Scientist: The target is the Peptidase M15C domain-containing protein from Mycolicibacterium fortuitum: MVGDVIGIFEDLYSVRFPVEKMRTVDHYPRAADELSMEDNNTSAFNCRPLPSGSWSLHAYGRAVDINPLVNPYISATGDLQPVTARAYLDRTRTDQGMIRDGDVVVRTFAARGWRWGGHWRDPIDYQHFERR

The starting minibinder is: MTEEEKFKLFFELLGEIYRLLMEGNYNEEIEKKLYKKMKKIFPDDPEALKLAKIALKIGDKFSKERR

Folding the sequences together gives this model.
């Protein structure tokens, strides 16, 4: 759990990746993920508890969403999250903190077993890294 | 504190340390200030203070590495 978060931190810092902010979603009204994403807030995912309840603690820090405003999520039906990220669908932009195919940050995470959601199809998740 | 609350605190502390490192502003004075803040919030929670020490050691390590 803690070690996975440390690994994320090390991977980001090793390439000096610009992260705008890192706060828990509790800083946002009603702990709303949409507001966190609109604020470009980097977050580490907690898996939801399984019916057994115990697995969720071991999954802490196995997913991270980095700069979600400039790296939006697009559902299989084309729904954009956050809805204010329309300009960032243009992946040729050079805004700070954008994650693009072939970037050193993507290769750094991949070398440590993390998969980038920007390589997915339906949905595409440019902010997302997860570890199996 | 619950494990979830400890994780959230650890994550936020690492976030602040990341910002300070990227700005070139992580130093011993700031490290002491951050630890005192954590002790004020969790004066009788040794697990939370242990997590705080781990995060601060990471900040110290990277502040001394120049690459």
């Amino acid at each position: 759990m803690v070690g996975d978060v440390i690994g994320i931190f090390e991977d980001l810092y090793s390439v000096r990746f610009p992260v705008e902010k890192m706060r828990t979603v509790d800083h946002y009204p009603r702990a709303a993920d949409e507001l966190s994403m609109e604020d470009n807030n980097t977050s580490a995912f907690n898996c939801r508890p399984l019916p057994s309840g115990s697995w969720s603690l071991h999954a802490y820090g196995r997913a991270v969403d980095i700069n979600p405003l400039v790296n939006p999520y697009i559902s299989a039906t084309g729904d954009l999250q956050p809805v204010t990220a329309r300009a960032y669908l243009d992946r040729t932009r050079t805004d700070q903190g954008m994650i693009r195919d072939g970037d050193v940050v993507v290769r750094t995470f991949a070398a440590r077993g993390w998969r980038w959601g920007g390589h997915w199809r339906d949905p595409i998740d440019y902010q997302h890294f997860e570890r199996r | 504190m619950t494990e979830e609350e400890k994780f959230k605190l650890f994550f936020e502390l690492l976030g602040e340390i990341y910002r300070l490192l990227m700005e070139g502003n992580y130093n011993e004075e700031i490290e002491k200030k951050l630890y005192k803040k954590m002790k004020k919030i969790f004066p009788d929670d040794p697990e939370a203070l242990k997590l705080a020490k781990i995060a601060l050691k990471i900040g110290d390590k990277f502040s001394k590495e120049r690459r």

Colleague: Every structure and outcome here is computed rather than measured, so each verdict on binding is a prediction from scoring a modeled interface.

Scientist: The first mutant is L51N. The binder's Leu51, on helix 3, rests against target Val2. What does asparagine do?

Colleague: It ranks higher and becomes the parent, the design that further substitutions build on and are compared with. Asn51 still touches Val2, but contacts shift elsewhere: binder Tyr18 and Leu21 gain hydrogen bonds with target Tyr13, and binder Phe11 replaces Leu14 against target Phe9. The benefit may come from this resettling, since the local contact doesn't explain it.

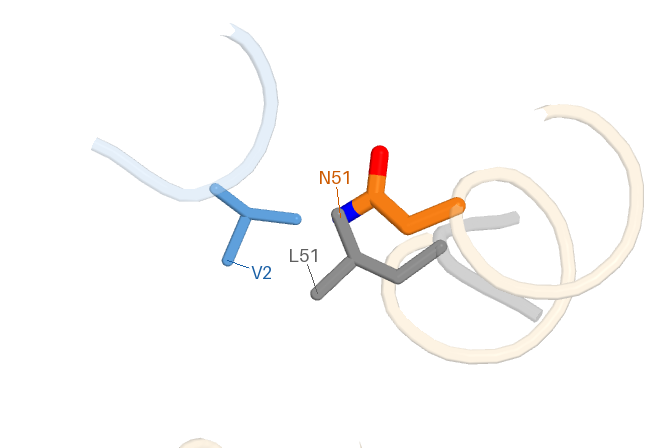
L51N beside target Val2, with the old binder laid onto the new pose, the old side chain gray, the new one orange and target residues blue. Here and below, any dashes link polar atoms that lie close in one sampled model; some don't hold up in repeat predictions, and the text doesn't count them.

Scientist: What about F11A with L21I, on helix 1? Phe11 sits among target Val5, Phe9, Met22, Thr42, Ser43 and Ala44, while Leu21 meets target Tyr13.

Colleague: That ranks far lower. Ala11 touches only target Phe45, and Ile21 stays against Tyr13 without the backbone hydrogen bond. Emptying the ring's pocket is the likely cost, though the substitutions aren't separated.

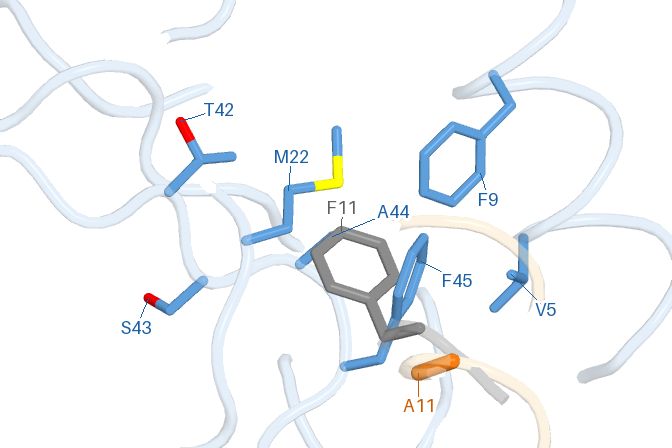
F11A with target Phe9, Met22, Ala44 and Phe45.

Scientist: How do E4S, N51R and R66A fare? Glu4 has no steady partner, Asn51 touches target Val2, and Arg66 hydrogen-bonds to target Tyr13.

Colleague: They rank about level, so the parent stays. Ser4 reaches target Ala59, Arg51 keeps Val2, and Ala66 loses the hydrogen bond. That bond seems dispensable, unless the other changes offset its loss.

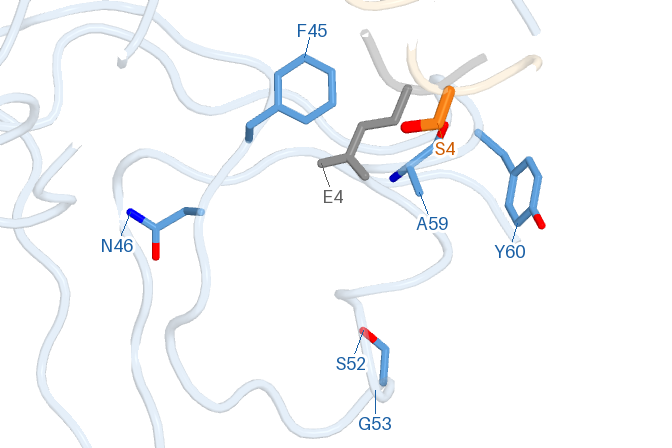
E4S near target Phe45, Asn46 and Ala59.

Scientist: And K8H with E12L? Lys8 only grazes target Thr24 and Val25, and Glu12 lies against Thr24.

Colleague: The ranking is essentially unchanged, and neither is kept. His8 has no lasting contact, while Leu12 lies along target Arg23 and Thr24. Leucine can apparently supply the packing that glutamate provides here.

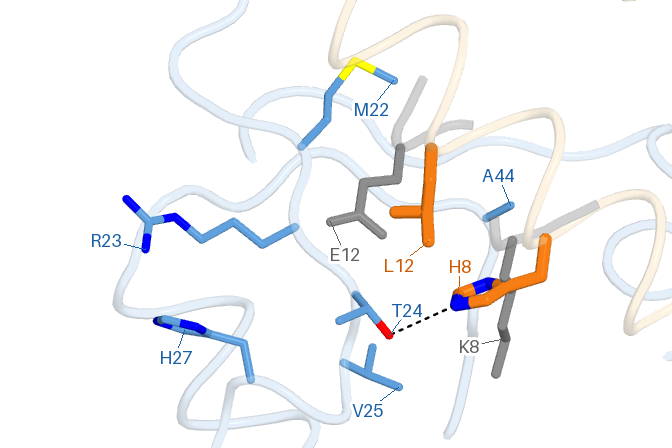
K8H and E12L with target Arg23, Thr24 and Val25.

Scientist: Take Y18L alone. Tyr18 nestles among target Phe9, Leu12, Tyr13 and Val19, and hydrogen-bonds to the target backbone at Leu12, Tyr13 and Phe17.

Colleague: This mutant is inferior by the score. Leu18 touches target Phe9 and Met22 but makes none of those bonds, and binder Leu21 loses its own to Tyr13. Leucine probably cannot fill the pocket as the longer aromatic side chain does.

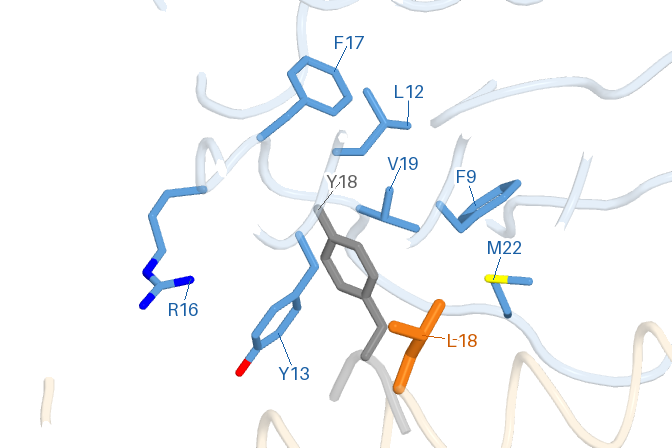
Y18L among target Phe9, Leu12, Tyr13 and Met22.

Scientist: Suppose that same tyrosine changes through Y18Q, along with I58R and F62I. On helix 3, Ile58 touches target Glu10, and Phe62 covers target Glu10, Tyr13 and Ser14.

Colleague: It roughly ties with the parent, which remains. The pose shifts, leaving Gln18 against target Met22 and Ile62 against Glu10 and Tyr13. Arg58 forms salt bridges with target Glu10 and Asp11 and bonds to the backbone of target Gly7, despite the like charge of target Arg112 nearby. These gains may compensate for the missing ring.

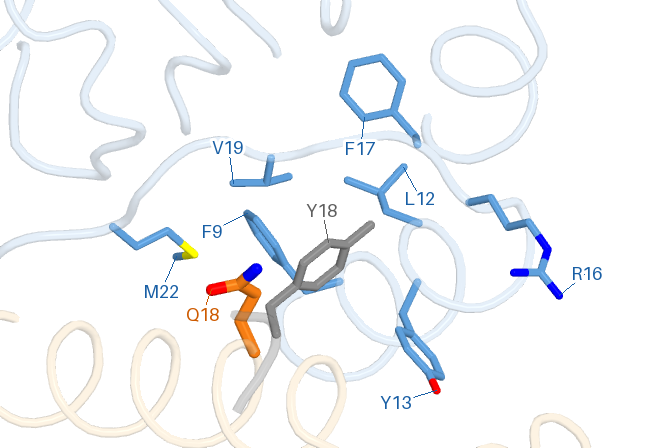
Y18Q with target Phe9, Tyr13, Val19 and Met22.

Scientist: What happens with E4Q and L9T? Neither Glu4 nor Leu9 steadily contacts the target.

Colleague: The score hardly moves, and the parent stands. Gln4 brushes target Phe45, Thr9 has no partner, and binder Arg66 loses its bond to target Tyr13. Both substitutions seem too peripheral to matter.

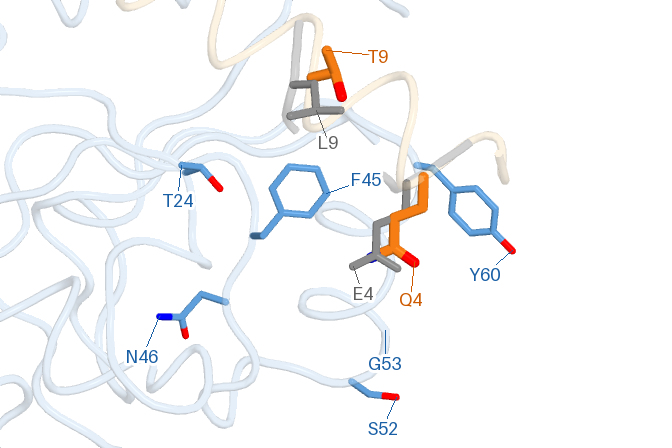
E4Q and L9T with target Thr24, Phe45 and Asn46.

Scientist: Consider E12D, M22Q and R66Q. Glu12 touches target Thr24, Met22 leans on target Tyr13, and Arg66 hydrogen-bonds to that tyrosine.

Colleague: This is superior by the score, and all three enter the parent. Asp12 hydrogen-bonds to target His27 and the Thr24 backbone, Gln22 bonds to the backbone of target Val19, and Gln66 preserves the Tyr13 bond. The shorter acid and the amide at 22 plausibly suit these polar groups, though no substitution can take sole credit.

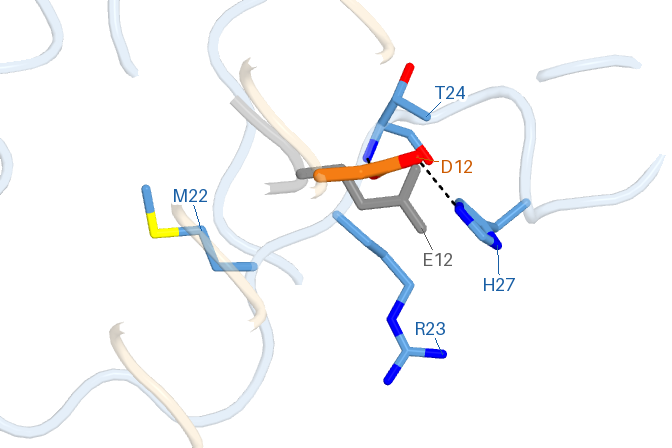
E12D beside target Thr24 and His27.

Scientist: What of F7L, G15L and Q66Y? Phe7 contacts target Val2, Val5, Ala44, Tyr60 and Gly61. Gly15 just reaches target Met22, and Gln66 bonds to target Tyr13.

Colleague: The mutant is far inferior by the score. Leu7 touches only target Met1 and Gly61, Leu15 presses against target Phe9, Met22 and Thr42, and Tyr66 trades its bond for contact with target Arg16. Binder Lys8 and Phe11 also lose contacts. Bulk at 15 may prop the helix away, while the lost ring may cost packing.

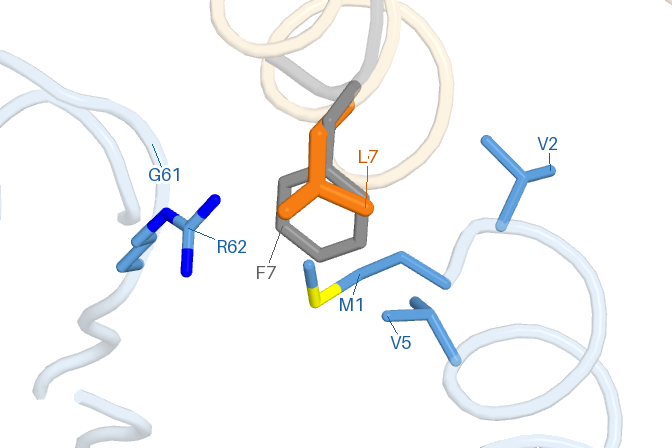
F7L near target Met1, Val2, Val5 and Gly61, with the old binder laid onto the new pose.

Scientist: How about F11M and N51K? Phe11 now lies against target Met22, Arg23, Thr42, Ser43 and Ala44, and Asn51 against target Val2.

Colleague: They rank lower. Met11 touches target Val5, Met22 and Ala44, Lys51 keeps Val2, and binder Asp12 loses hold of target Thr24. A flexible chain probably fills this pocket less well than a flat ring, though the lysine may contribute.

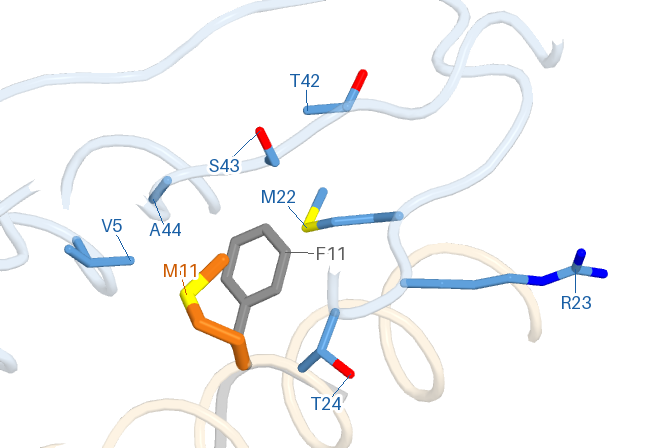
F11M among target Val5, Met22, Thr42 and Ala44.

Scientist: Next come R19I and A55L. Arg19 has no stable contact, and Ala55 only skims target Phe9.

Colleague: The pair ranks higher and is carried forward. Ile19 meets target Val19, and Leu55 meets target Ile6. Binder Phe11 and Asp12 also gain contacts with target Thr24. Either or both substitutions may help by covering hydrophobic surface beside the existing interface.

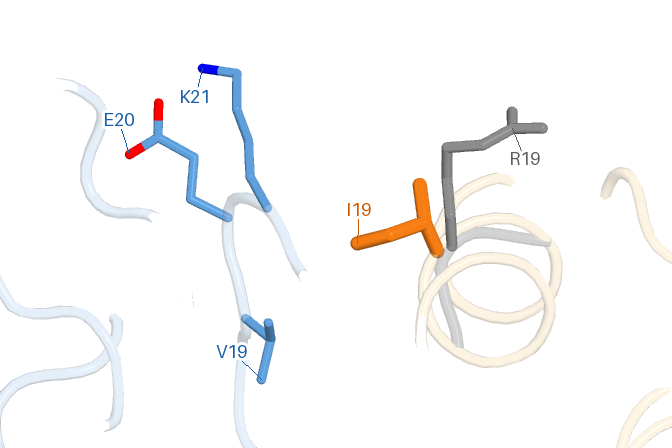
R19I with target Val19, Glu20 and Lys21.

Scientist: What does Q22Y do alone? Gln22 touches target Tyr13 and bonds to the backbone of target Val19.

Colleague: It ranks lower than the parent. Tyr22 lies against target Tyr13, Arg16 and Pro18, but the backbone bond is gone. That suggests the amide's hydrogen bond is worth more here than broader packing.

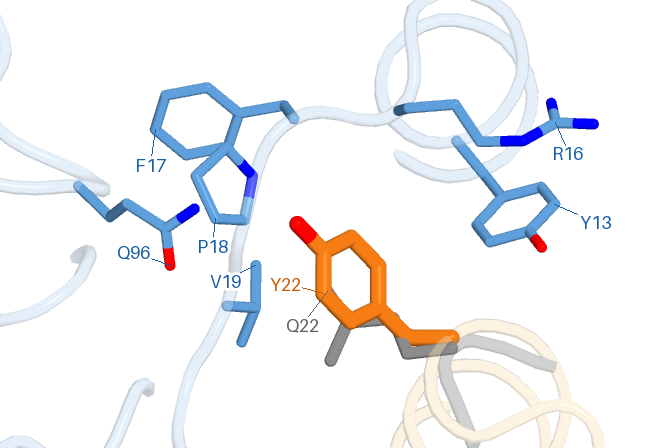
Q22Y beside target Tyr13, Arg16, Pro18 and Val19.

Scientist: And K8M, Y18F and Q66N? Lys8 touches target Thr24 and forms a salt bridge with target Asp26. Tyr18 has its pocket and backbone bonds, and Gln66 bonds to target Tyr13.

Colleague: They come out about even and aren't kept. Met8 moves to target Phe45, and Asn66 bonds to target Tyr13 and Arg16. Phe18 loses the backbone bonds but retains the packing and adds target Met22. The ring may matter more than its hydroxyl, although the other substitutions could mask a loss.

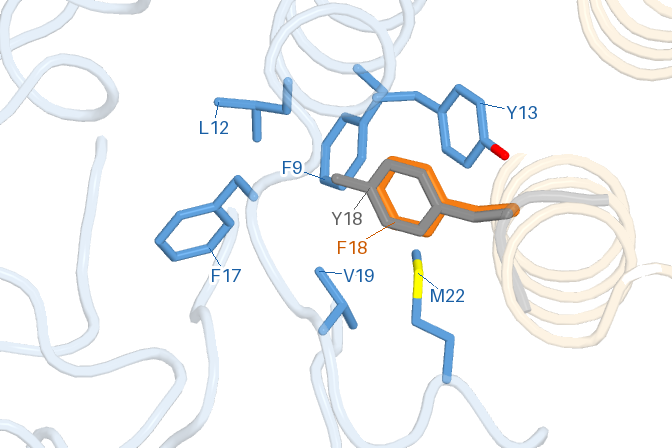
Y18F among target Phe9, Leu12, Tyr13 and Val19.

Scientist: Take F11Y, D12S and Q22G. Phe11 fills its pocket by target Met22, Asp12 bonds to target Thr24 and His27, and Gln22 holds target Tyr13 and Val19.

Colleague: That combination ranks far lower. Tyr11 hydrogen-bonds to the target backbone at Thr42 and Ser43, but Ser12 and Gly22 scarcely reach Thr24 and Tyr13, respectively. Binder Lys8 also loses packing. The vanished bonds at 12 and 22 are a plausible cause, and the tyrosine's own effect is unresolved.

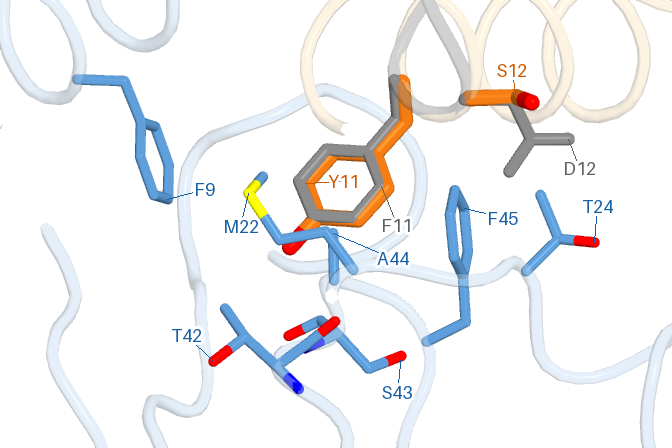
F11Y and D12S with target Met22, Thr24, Thr42 and Ser43.

Scientist: What about K33R? Lys33 is on helix 2, without a steady target contact.

Colleague: It ranks alongside the parent, which stays. Arg33 finds no partner either, as expected for a swap that preserves charge away from the interface.

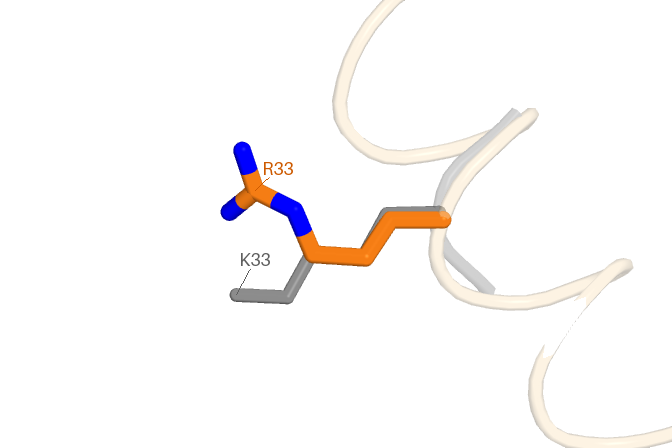
K33R, with no target residue close enough to draw.

Scientist: E29K reverses a charge on that helix, where Glu29 also lacks a target partner. Does it register?

Colleague: The ranking is much the same, and Glu29 stays. Lys29 makes no contact, so its charge is probably too distant to matter.

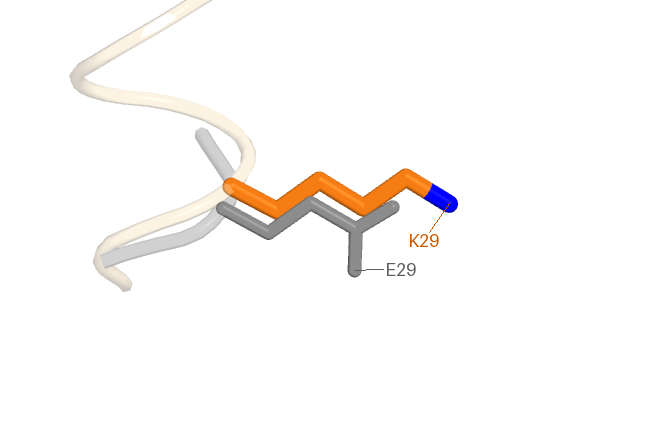
E29K, with no target residue near enough to show.

Scientist: And A48M with S63H, on helix 3? Neither Ala48 nor Ser63 engages the target.

Colleague: The mutant is comparable by the score, leaving the parent unchanged. Met48 and His63 remain outside the interface, which likely explains it, although binder Asn51 picks up target Ile6.

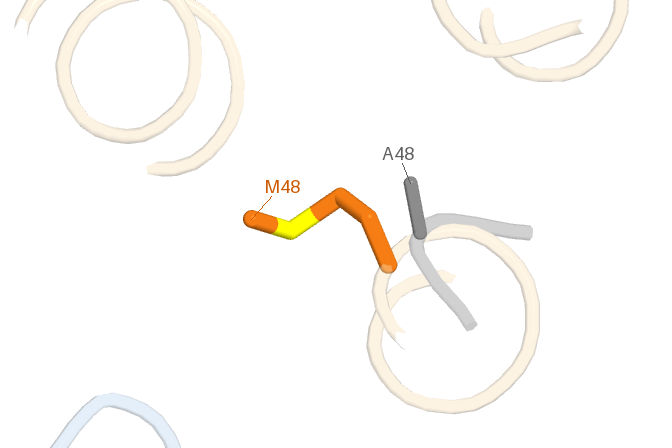
A48M, with no target residue within drawing range.

Scientist: How do E4K, E16D and L21M fare? Glu4 now touches target Asn46, Glu16 grazes target Met22, and Leu21 rests on target Tyr13, bonding to it through the binder backbone.

Colleague: They are inferior by the score. Lys4 moves to target Phe45 and Ala59, Asp16 has no steady contact, and Met21 keeps leucine's interactions. Binder Tyr18 loses its bond to the backbone of target Leu12, which may contribute, but the contacts single out no substitution.

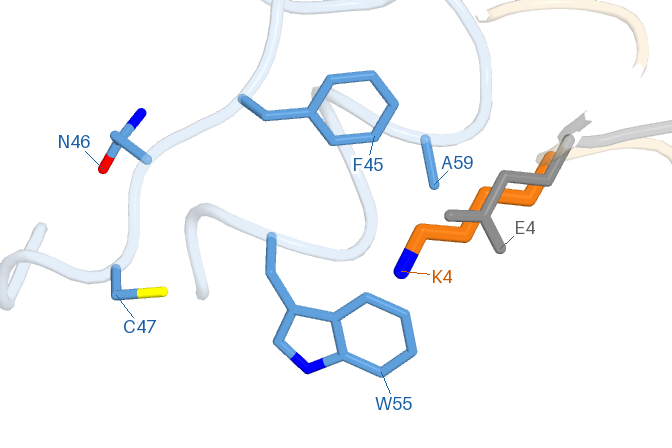
E4K near target Phe45, Asn46 and Ala59.

Scientist: What does Y18T do? Tyr18 still sits among target Phe9, Leu12, Tyr13 and Val19, with its backbone bonds.

Colleague: It ranks far lower. The binder cannot be placed reliably, so there are no new contacts to describe. Threonine is probably too small for the pocket, favors helices less, and has no accompanying substitution to compensate.

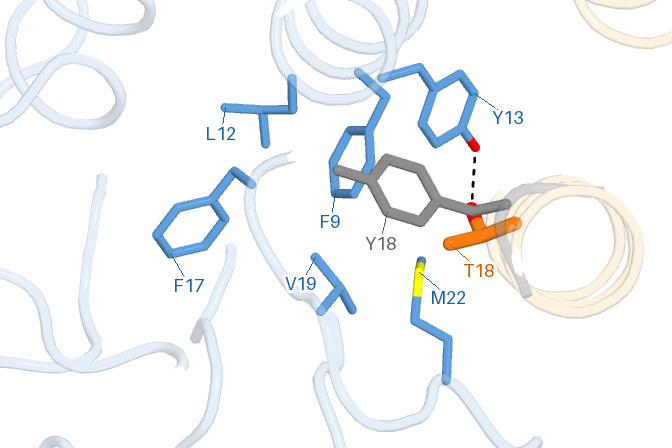
Y18T with target Phe9, Leu12, Tyr13 and Val19.

Scientist: Which design is best overall?

Colleague: The parent carrying L51N, E12D, M22Q, R66Q, R19I and A55L. It ranks far higher than the start and has a confidently predicted interface: MTEEEKFKLFFDLLGEIYILLQEGNYNEEIEKKLYKKMKKIFPDDPEALKNAKILLKIGDKFSKEQR

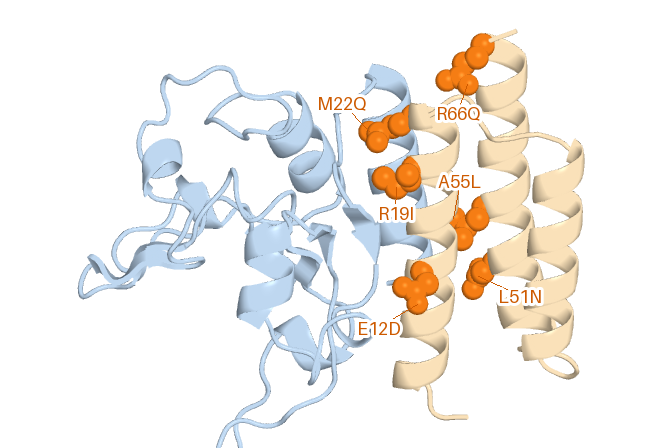
The final complex, with the target pale blue, the binder pale orange and side chains that differ from the start as orange spheres.

Scientist: So what does this target want from a binder?

Colleague: The predictions favor aromatic anchors on binder helix 1: Phe11 between target Met22 and Ala44, and Tyr18 against target Phe9 and Tyr13. Phenylalanine at 18 holds level in combination, as does glutamine in a shifted pose with Arg58. Around these anchors, the favored binder keeps Phe7 and places hydrophobic Ile19 and Leu55 over target Val19 and Ile6. Polar side chains suit the edges, with binder Asp12 bonding to target Thr24 and His27, binder Gln22 bonding to the target backbone, and asparagine preferred over leucine at 51.

The predictions disfavor putting leucine or threonine alone at binder position 18, or tyrosine at 22. Replacing Phe11, shrinking Phe7 and enlarging Gly15 also look risky, though that evidence comes from combined substitutions. Changes away from the interface, at binder positions 29, 33, 48 and 63, bring no predicted gain.